# A two-helix minibinder on an ESAT-6-like protein

The surface this binder covers is a long, mostly helical face of an ESAT-6-like protein from Streptomycetaceae. Leucines and valines line much of it, aromatic side chains cluster toward one end, and polar residues run along its edges. The binder, an 88-residue miniprotein, lays two helices along this face. Every structure and binding verdict here comes from computation, not experiment.

Target sequence: MPGELKVHFETLAEATEELDSVAKALEEHLAELDRAVSRIAESWEGDAHEAFHGYYQQWSSASRSLHRTVRTLHKSLRTAHGNYSAARAANLRMWGRR

Starting binder: QAIIRLAKAELPNALRFLNILFSEAKKALEALKAADDDDDDDDDDDDDEEEAIEEITKFLKLIEKEESSLQKLEKVLDKIETALDKAA

Structure prediction before any mutation:
Amino acid sequence: MPGELKVHFETLAEATEELDSVAKALEEHLAELDRAVSRIAESWEGDAHEAFHGYYQQWSSASRSLHRTVRTLHKSLRTAHGNYSAARAANLRMWGRR
Amino acid sequence: QAIIRLAKAELPNALRFLNILFSEAKKALEALKAADDDDDDDDDDDDDEEEAIEEITKFLKLIEKEESSLQKLEKVLDKIETALDKAA
């Protein structure tokens, strides 16, 4: 069903752009969080701060891993979209009459 | 397909650690506020504790923004997975 596949392909393209937008937002928020932690470290010391920093490091590690995975997913989806578009165009030239 | 499964596996971990971080920061904030009340006789140190309270409050707001973005990511991953499943 060419029409059904085209609709799913367009939906995938929309989701791919949303993924890029979310990935950029996550990166920006992580940078904001890093700066906030640095400011907290200037004002707050002691055992409670050390525990907080440990929890932040766990979050930061998980967040960076997730961001890398999301970036890889986005790149894969863009490559698949490009390959599909190129293959479709090549098939049309092959079967089309000049 | 394997990459989207990995992202969907990592997202709950990131949310779990973010929720733990939020809970611990909130506990630290409450402890700072409670200590401030107990030390009524020490006026000169208010600026440092107030500054820490303000910065942690801002940090909690940033965590809420991050949680919202992670929830949006979850929805986007579901859309991608559904689109790939229907294409199969």
């Amino acid at each position: 069903m060419p029409g059904e596949l085209k609709v799913h392909f367009e939906t995938l393209a929309e989701a791919t752009e949303e993924l890029d937008s979310v990935a950029k937002a996550l990166e920006e928020h992580l940078a904001e969080l890093d700066r906030a932690v640095s400011r907290i470290a200037e004002s707050w010391e002691g055992d409670a701060h050390e525990a907080f920093h440990g929890y932040y490091q766990q979050w930061s590690s998980a967040s960076r891993s997730l961001h890398r995975t999301v970036r890889t997913l986005h790149k894969s989806l863009r490559t698949a979209h490009g390959n599909y578009s190129a293959a479709r165009a090549a098939n049309l030239r092959m079967w089309g009459r000049r | 397909q394997a990459i989207i499964r990995l992202a969907k596996a990592e997202l709950p971990n990131a949310l779990r650690f973010l929720n733990i971080l939020f809970s611990e920061a909130k506990k630290a904030l409450e402890a700072l506020k409670a200590a401030d009340d107990d030390d009524d006789d020490d006026d000169d140190d208010d600026d440092d504790e107030e500054e820490a309270i303000e910065e942690i409050t801002k940090f909690l707001k940033l965590i809420e923004k991050e949680e919202s973005s992670l929830q949006k990511l979850e929805k986007v991953l579901d859309k991608i997975e559904t689109a790939l499943d229907k294409a199969a």

Each step adds several mutations to the running best, initially the starting binder, so individual effects can only be inferred. Mutations always belong to the binder, and target residues are labelled as such.

## Along the two binder helices

Step 1 sets E10Q, A52Y, V76F and K86T against the running best, and predicted binding is far weaker. Originally, binder E10 hydrogen-bonds to target S65 and T69, A52 meets target S43 and W44, V76 meets target E18 and L19, and K86 meets target H8. The variant cannot be placed reliably. The new rings may crowd sites that held small side chains.

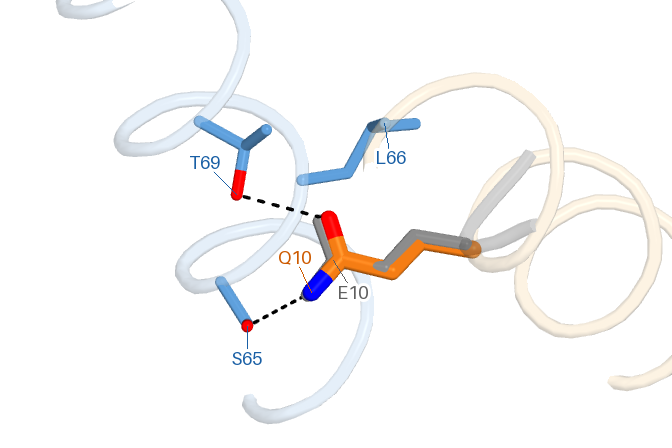
E10Q beside target S65, L66 and T69, with the old side chain gray, the new one orange and the target blue. In every panel, a dashed line is a polar contact in that particular model; the text counts only contacts that most of the models share.

Step 2 brings L21M, V76E and I80L: modelled binding deteriorates sharply, and no dependable pose emerges. Binder L21 normally nestles among target F52, Y55, Y56 and W59, and I80 among target L12, A15, L19 and L77. Both greasy sites are reshaped, while glutamate at 76 could be repelled by target E18.

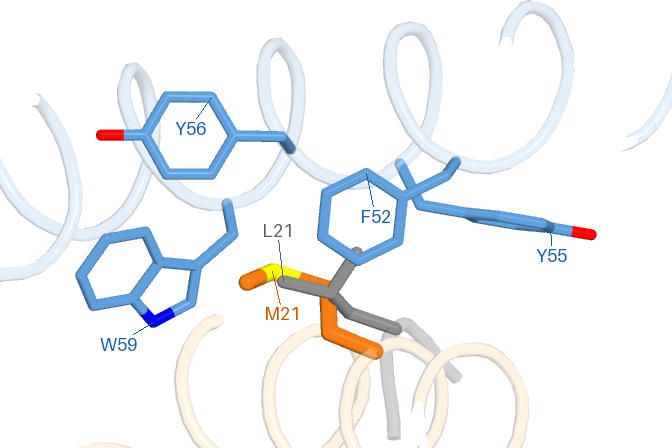
L21M among target F52, Y55, Y56 and W59.

When I3L, D48Q and L62Q are introduced in step 3, predicted binding declines. Binder L3 retains target T72 and L73, and position 48 remains peripheral. Binder Q62 adds hydrogen bonds to target H29 and E32, but these may not repay putting a polar amide against the greasy target L33.

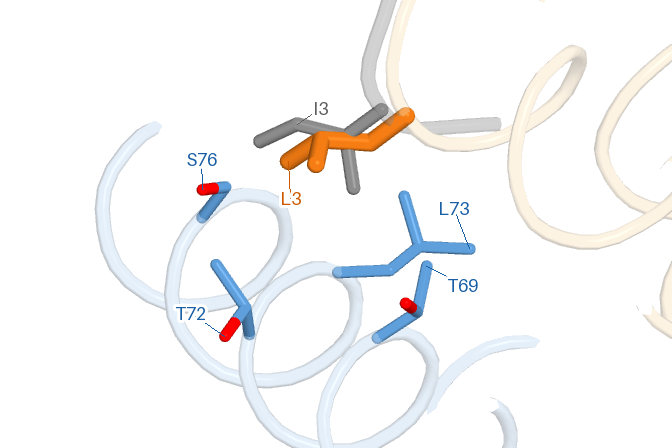
I3L near target T69, T72, L73 and S76.

For step 4, with E10Q, E24P and E55H, the computed verdict is unfavorable. Binder Q10 preserves both hydrogen bonds, whereas H55 gives up the salt bridge to target R39. Proline lacks the backbone NH a helix needs and may distort the first helix, consistent with neighboring A25 losing target F52.

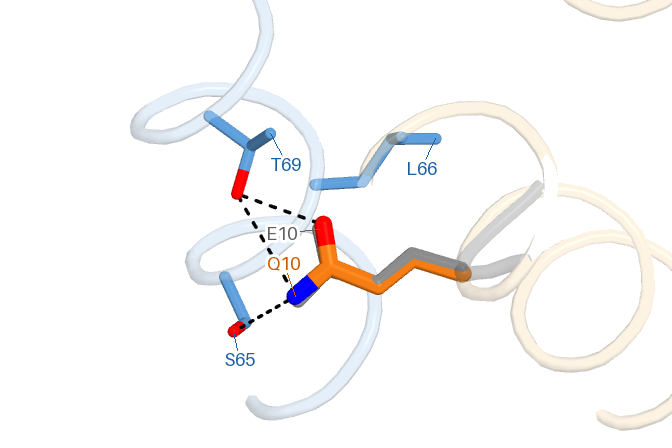
E10Q with target S65, L66 and T69.

Predicted affinity for the I3V, L18Y and I63F variant in step 5 stays about the same. Binder V3 keeps its partners and F63 gains a hold on target L33 and W59. However, Y18 only grazes that tryptophan, and second-helix contacts with target L26 and H29 disappear. Gains and losses appear to cancel, and the starting binder remains the running best.

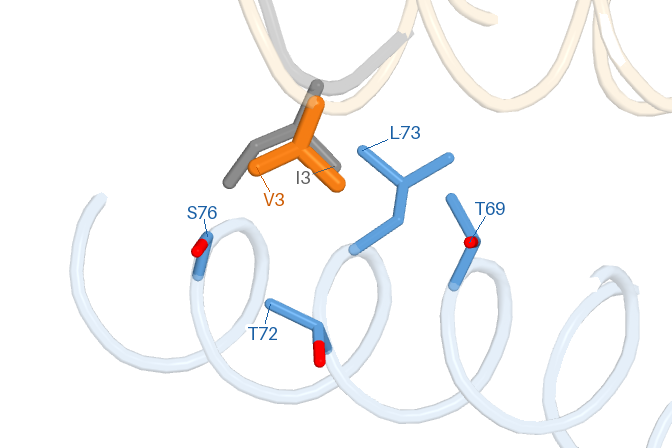
I3V near target T69, T72, L73 and S76.

## Around the aromatic cluster

Step 6 compares F17L, A25G and I80L with the running best: weaker, by prediction. Binder L17 no longer reaches target A62, G25 nearly lets go of target F52, and L80 loses target L12 and L19. Glycine also tends to destabilize helices, and leucine's branching may fit position 80 less well than isoleucine's.

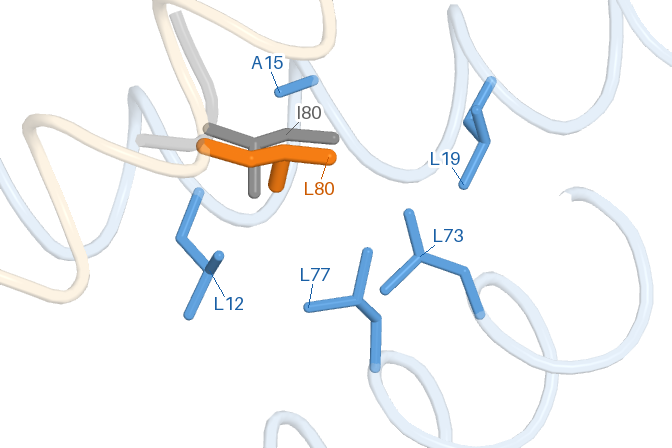
I80L among target L12, A15, L19, L73 and L77.

Step 7 tries F17Q, A28M and L32A: predicted binding improves. Binder Q17 gives up target A62 but stays against Q58 and W59, and hydrogen-bonds to the latter's backbone. The backbone of binder A14 also bonds to target W59. Flexible M28 extends beyond target W44 to A48 and F52, while the smaller A32 still touches W44. Better filling and new hydrogen bonds plausibly both help. All three mutations carry forward.

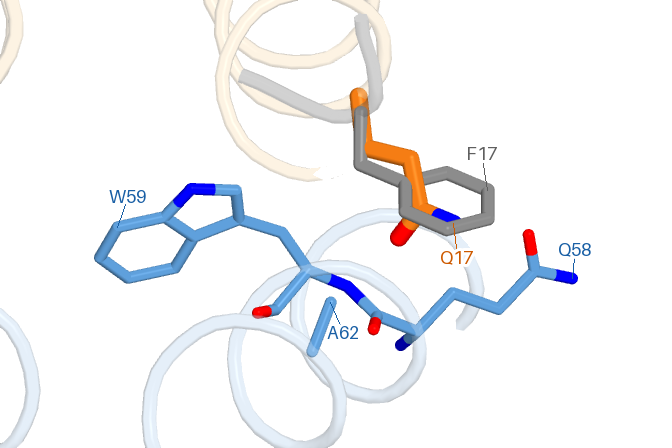
F17Q beside target Q58, W59 and A62.

With E55H, K75R and K86A introduced in step 8, modelled binding holds steady, and the running best stays. Binder position 75 has no lasting partner either way, and alanine at 86 still reaches target H8. H55 again forfeits the salt bridge to target R39, suggesting that this exposed pairing contributes little.

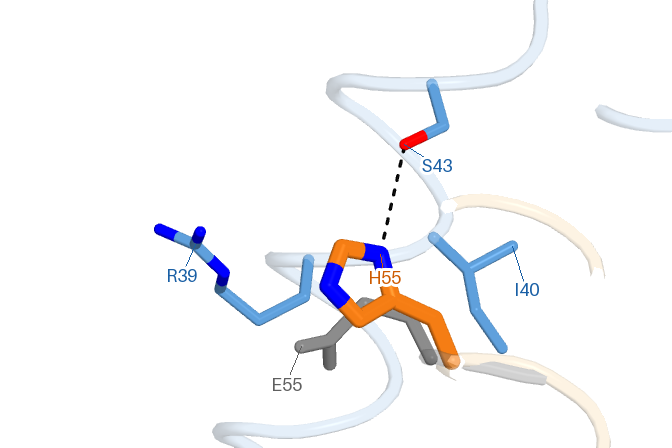
E55H near target R39, I40 and S43.

For L21Y, M28K and I80Y in step 9, the predicted verdict is strongly unfavorable. Binder Y21 loses target F52, and Y80 trades target A15 and L19 for L12. Charged K28 abandons the hydrophobic patch that methionine covered. The hydrogen bonds to target W59 vanish too, perhaps because the bulky tyrosines shift the helices.

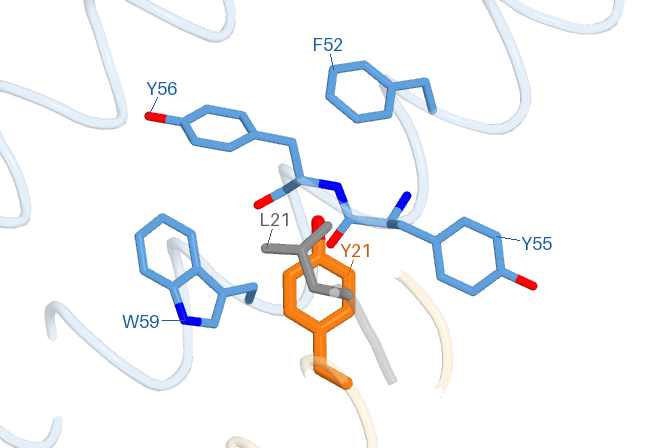
L21Y among target F52, Y55, Y56 and W59.

## The leucine-rich stretch and its neighbors

Predicted affinity for step 10's variant, L6I, A7L, L18A and E24D, goes down. Binder L7 reaches target L66, T69, V70 and L73, far more than alanine did, and A18 retains target W59. Yet I6 leaves target T69, D24 only skims target Y55, and E10 loses its hydrogen bonds. Added bulk at 7 may push its neighbors away.

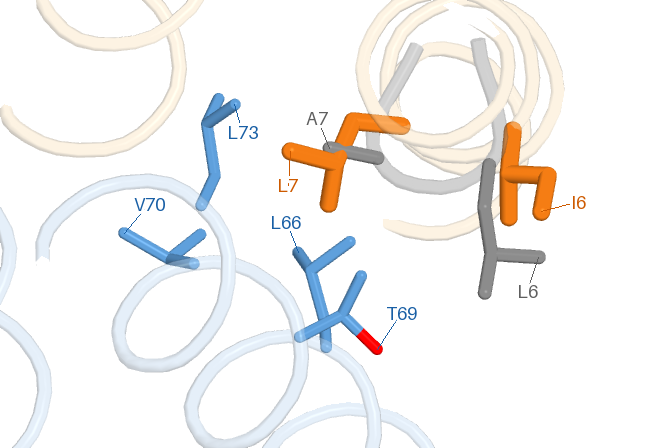
A7L and L6I near target L66, T69, V70 and L73.

Step 11 weighs L18W, E66N and L73Y against the running best: far weaker in the prediction, with no trustworthy placement. Previously, binder L18 touched target W59, E66 hydrogen-bonded to target H29, and L73 fitted among target V22, L66 and V70. The larger rings may not fit, and asparagine may be too short to reach the histidine.

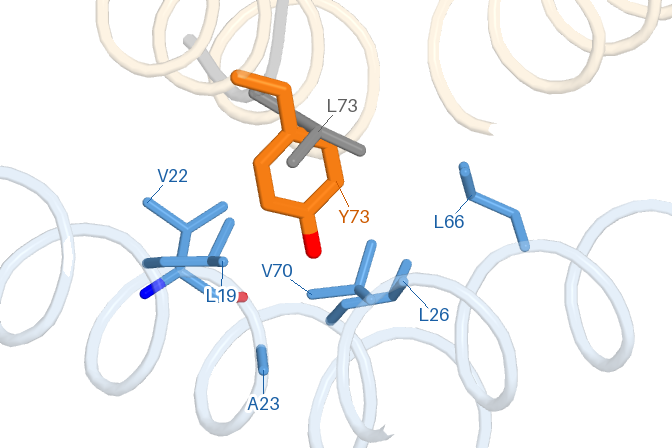
L73Y with target L19, V22, A23, L26, L66 and V70.

Step 12 combines I56F, I63D, S69W and L73Y: computed binding deteriorates steeply, again without a reliable pose. Binder I56 had rested on target I40 and W44, and S69 lay close to target L26 and H29. Aromatics could overfill these spaces, while D63 puts charge near target L33. L73Y recurs, which makes it a suspect without isolating it.

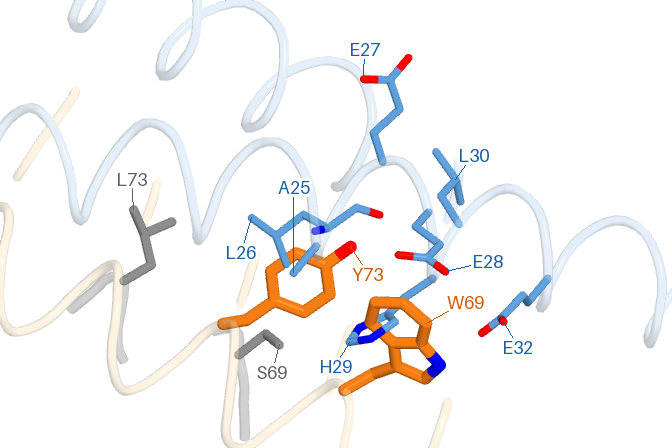
L73Y and S69W, laid onto the earlier design's pose, near target A25, L26, H29 and E32.

When Q17M, E24M and E55L enter in step 13, predicted binding is essentially unchanged. Binder M17 exchanges its hydrogen bond for contact with target Y55, and M24 spreads onto target A51 and F52. L55 swaps the salt bridge for contact with target I40. Greasy contacts seem merely to offset the lost polar ones, and nothing is adopted.

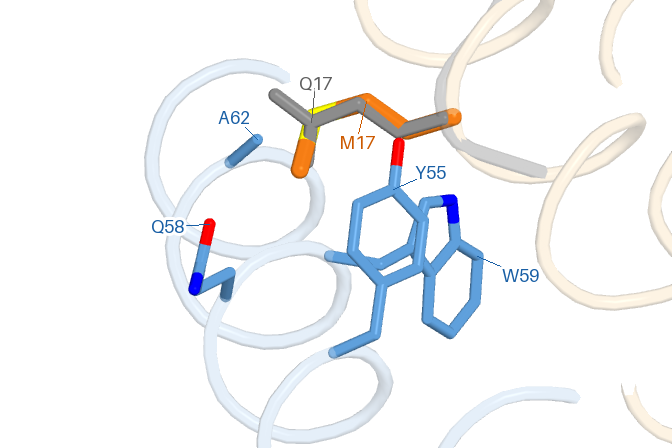
Q17M beside target Y55, Q58, W59 and A62.

## The W44 loop and polar margins

Looking at I20S, A32L and I63M in step 14, the modelled verdict is unfavorable. Binder S20 still touches target Y55, the restored L32 still meets target W44, and M63 settles against target L33. Binder F59 loses target A36, but these modest changes do not clearly explain the decline.

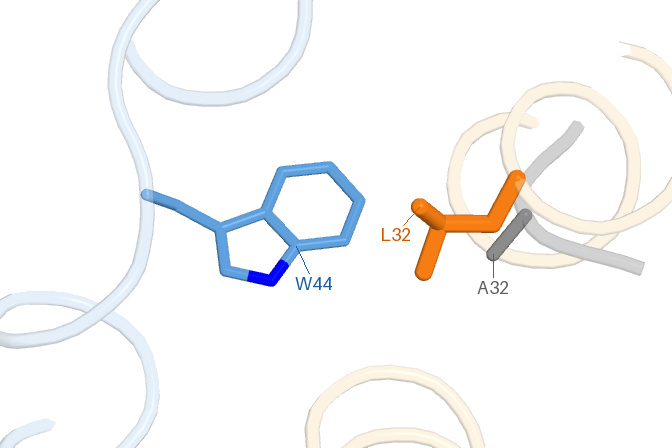
A32L next to target W44.

Predicted affinity for the E10Q, A35L, E55R and S69A variant in step 15 goes up. Binder R55 forms a salt bridge with target E42 and hydrogen-bonds to target S43 and the backbone of R39. This network may outweigh the nearby positive charge of target R39. Binder A69 rests against target L26, Q10 keeps its hydrogen bonds, and L35 has no stable partner. All four mutations join the running best.

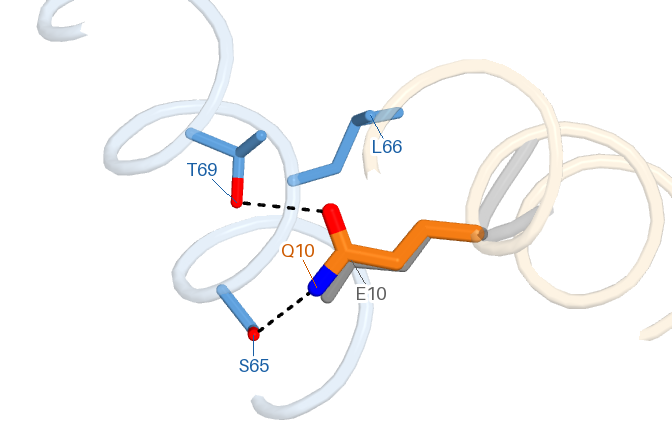
E10Q alongside target S65, L66 and T69.

## The center of the interface

Step 16 sets Q10Y, L21W, R55K and E66T against the running best, and predicted binding is much weaker. Binder W21 reaches further, to target L33 and V37, but hydrogen bonds disappear widely. Y10 loses those to target S65 and T69, T66 that to target H29, and K55 the arginine's network. The bonds to target W59 also go, so tryptophan may be wedging the chains apart.

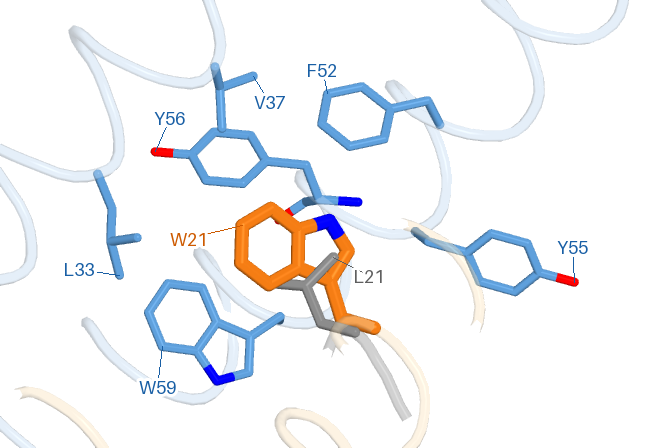
L21W among target L33, V37, F52, Y55, Y56 and W59.

Step 17 applies Q10N, L11I, L21I and K65M: modelled binding deteriorates markedly. Binder I21 retains its aromatic partners, I11 leans on target L66, and M65 keeps target H29. The shorter N10 loses its hydrogen bonds to target S65 and T69, and Q17 loses its bond to target W59. The first helix appears less well anchored.

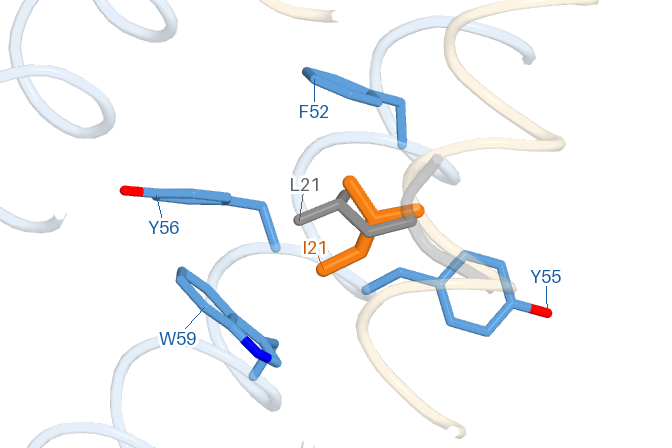
L21I among target F52, Y55, Y56 and W59.

## The periphery

When D39L, A52K and A87L are introduced in step 18, predicted binding improves. Alanine at binder position 87 had no steady partner, but leucine reaches target L5, H8, F9 and L12, a plausible hydrophobic gain. Binder K79 adds a salt bridge to target E14, and K52 touches target S43 as well as W44. L39, in the binder's loop, stays clear of the target. All three are kept.

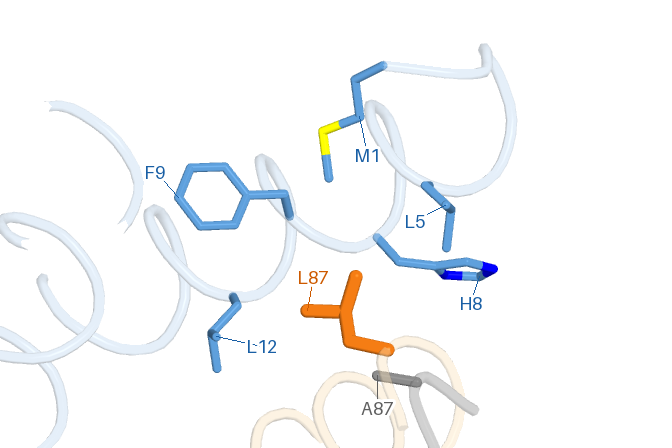
A87L near target M1, L5, H8, F9 and L12.

For E24K, K27I and D48K in step 19, the computed verdict is neutral. Binder K24 lies against target Y55 as glutamate did, suggesting that the side chain's stem matters more than its charge. Positions 27 and 48 make no lasting target contact before or after. None is retained.

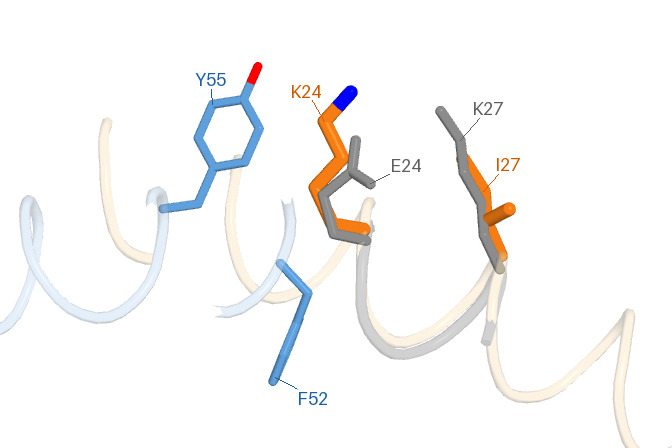
E24K and K27I near target F52 and Y55.

## What this target wants

The best design overall comes from step 18 and is predicted to bind far better than the start. It carries E10Q, F17Q, A28M, L32A, A35L, D39L, A52K, E55R, S69A and A87L.

Final binder: QAIIRLAKAQLPNALRQLNILFSEAKKMLEAAKALDDDLDDDDDDDDDEEEKIERITKFLKLIEKEESALQKLEKVLDKIETALDKLA

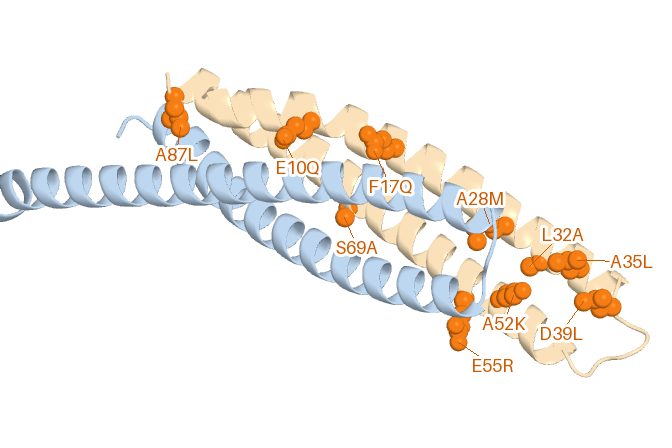
The final complex, with the target pale blue, the binder pale orange and side chains that differ from the start as orange spheres.

The predictions favor a closely fitted hydrophobic core. Binder L21 and F59 engage the target's aromatic cluster, L73 sits among target V22, L66 and V70, and V76 and I80 cover target L19. Methionine at 28, by target W44 and F52, and leucine at 87, by the target's N-terminus, extend this core.

Along the edges, the predictions favor polar side chains with enough reach: glutamine or glutamate at binder position 10 for target S65 and T69, glutamine at 17 for target W59, arginine at 55 for target E42 and S43, and glutamate at 66 for target H29.

They disfavor replacing binder residues 21, 73, 76 or 80, especially with aromatics, as well as charge against greasy patches and proline or glycine within the first helix. Since mutations always come in groups, these preferences remain inferences.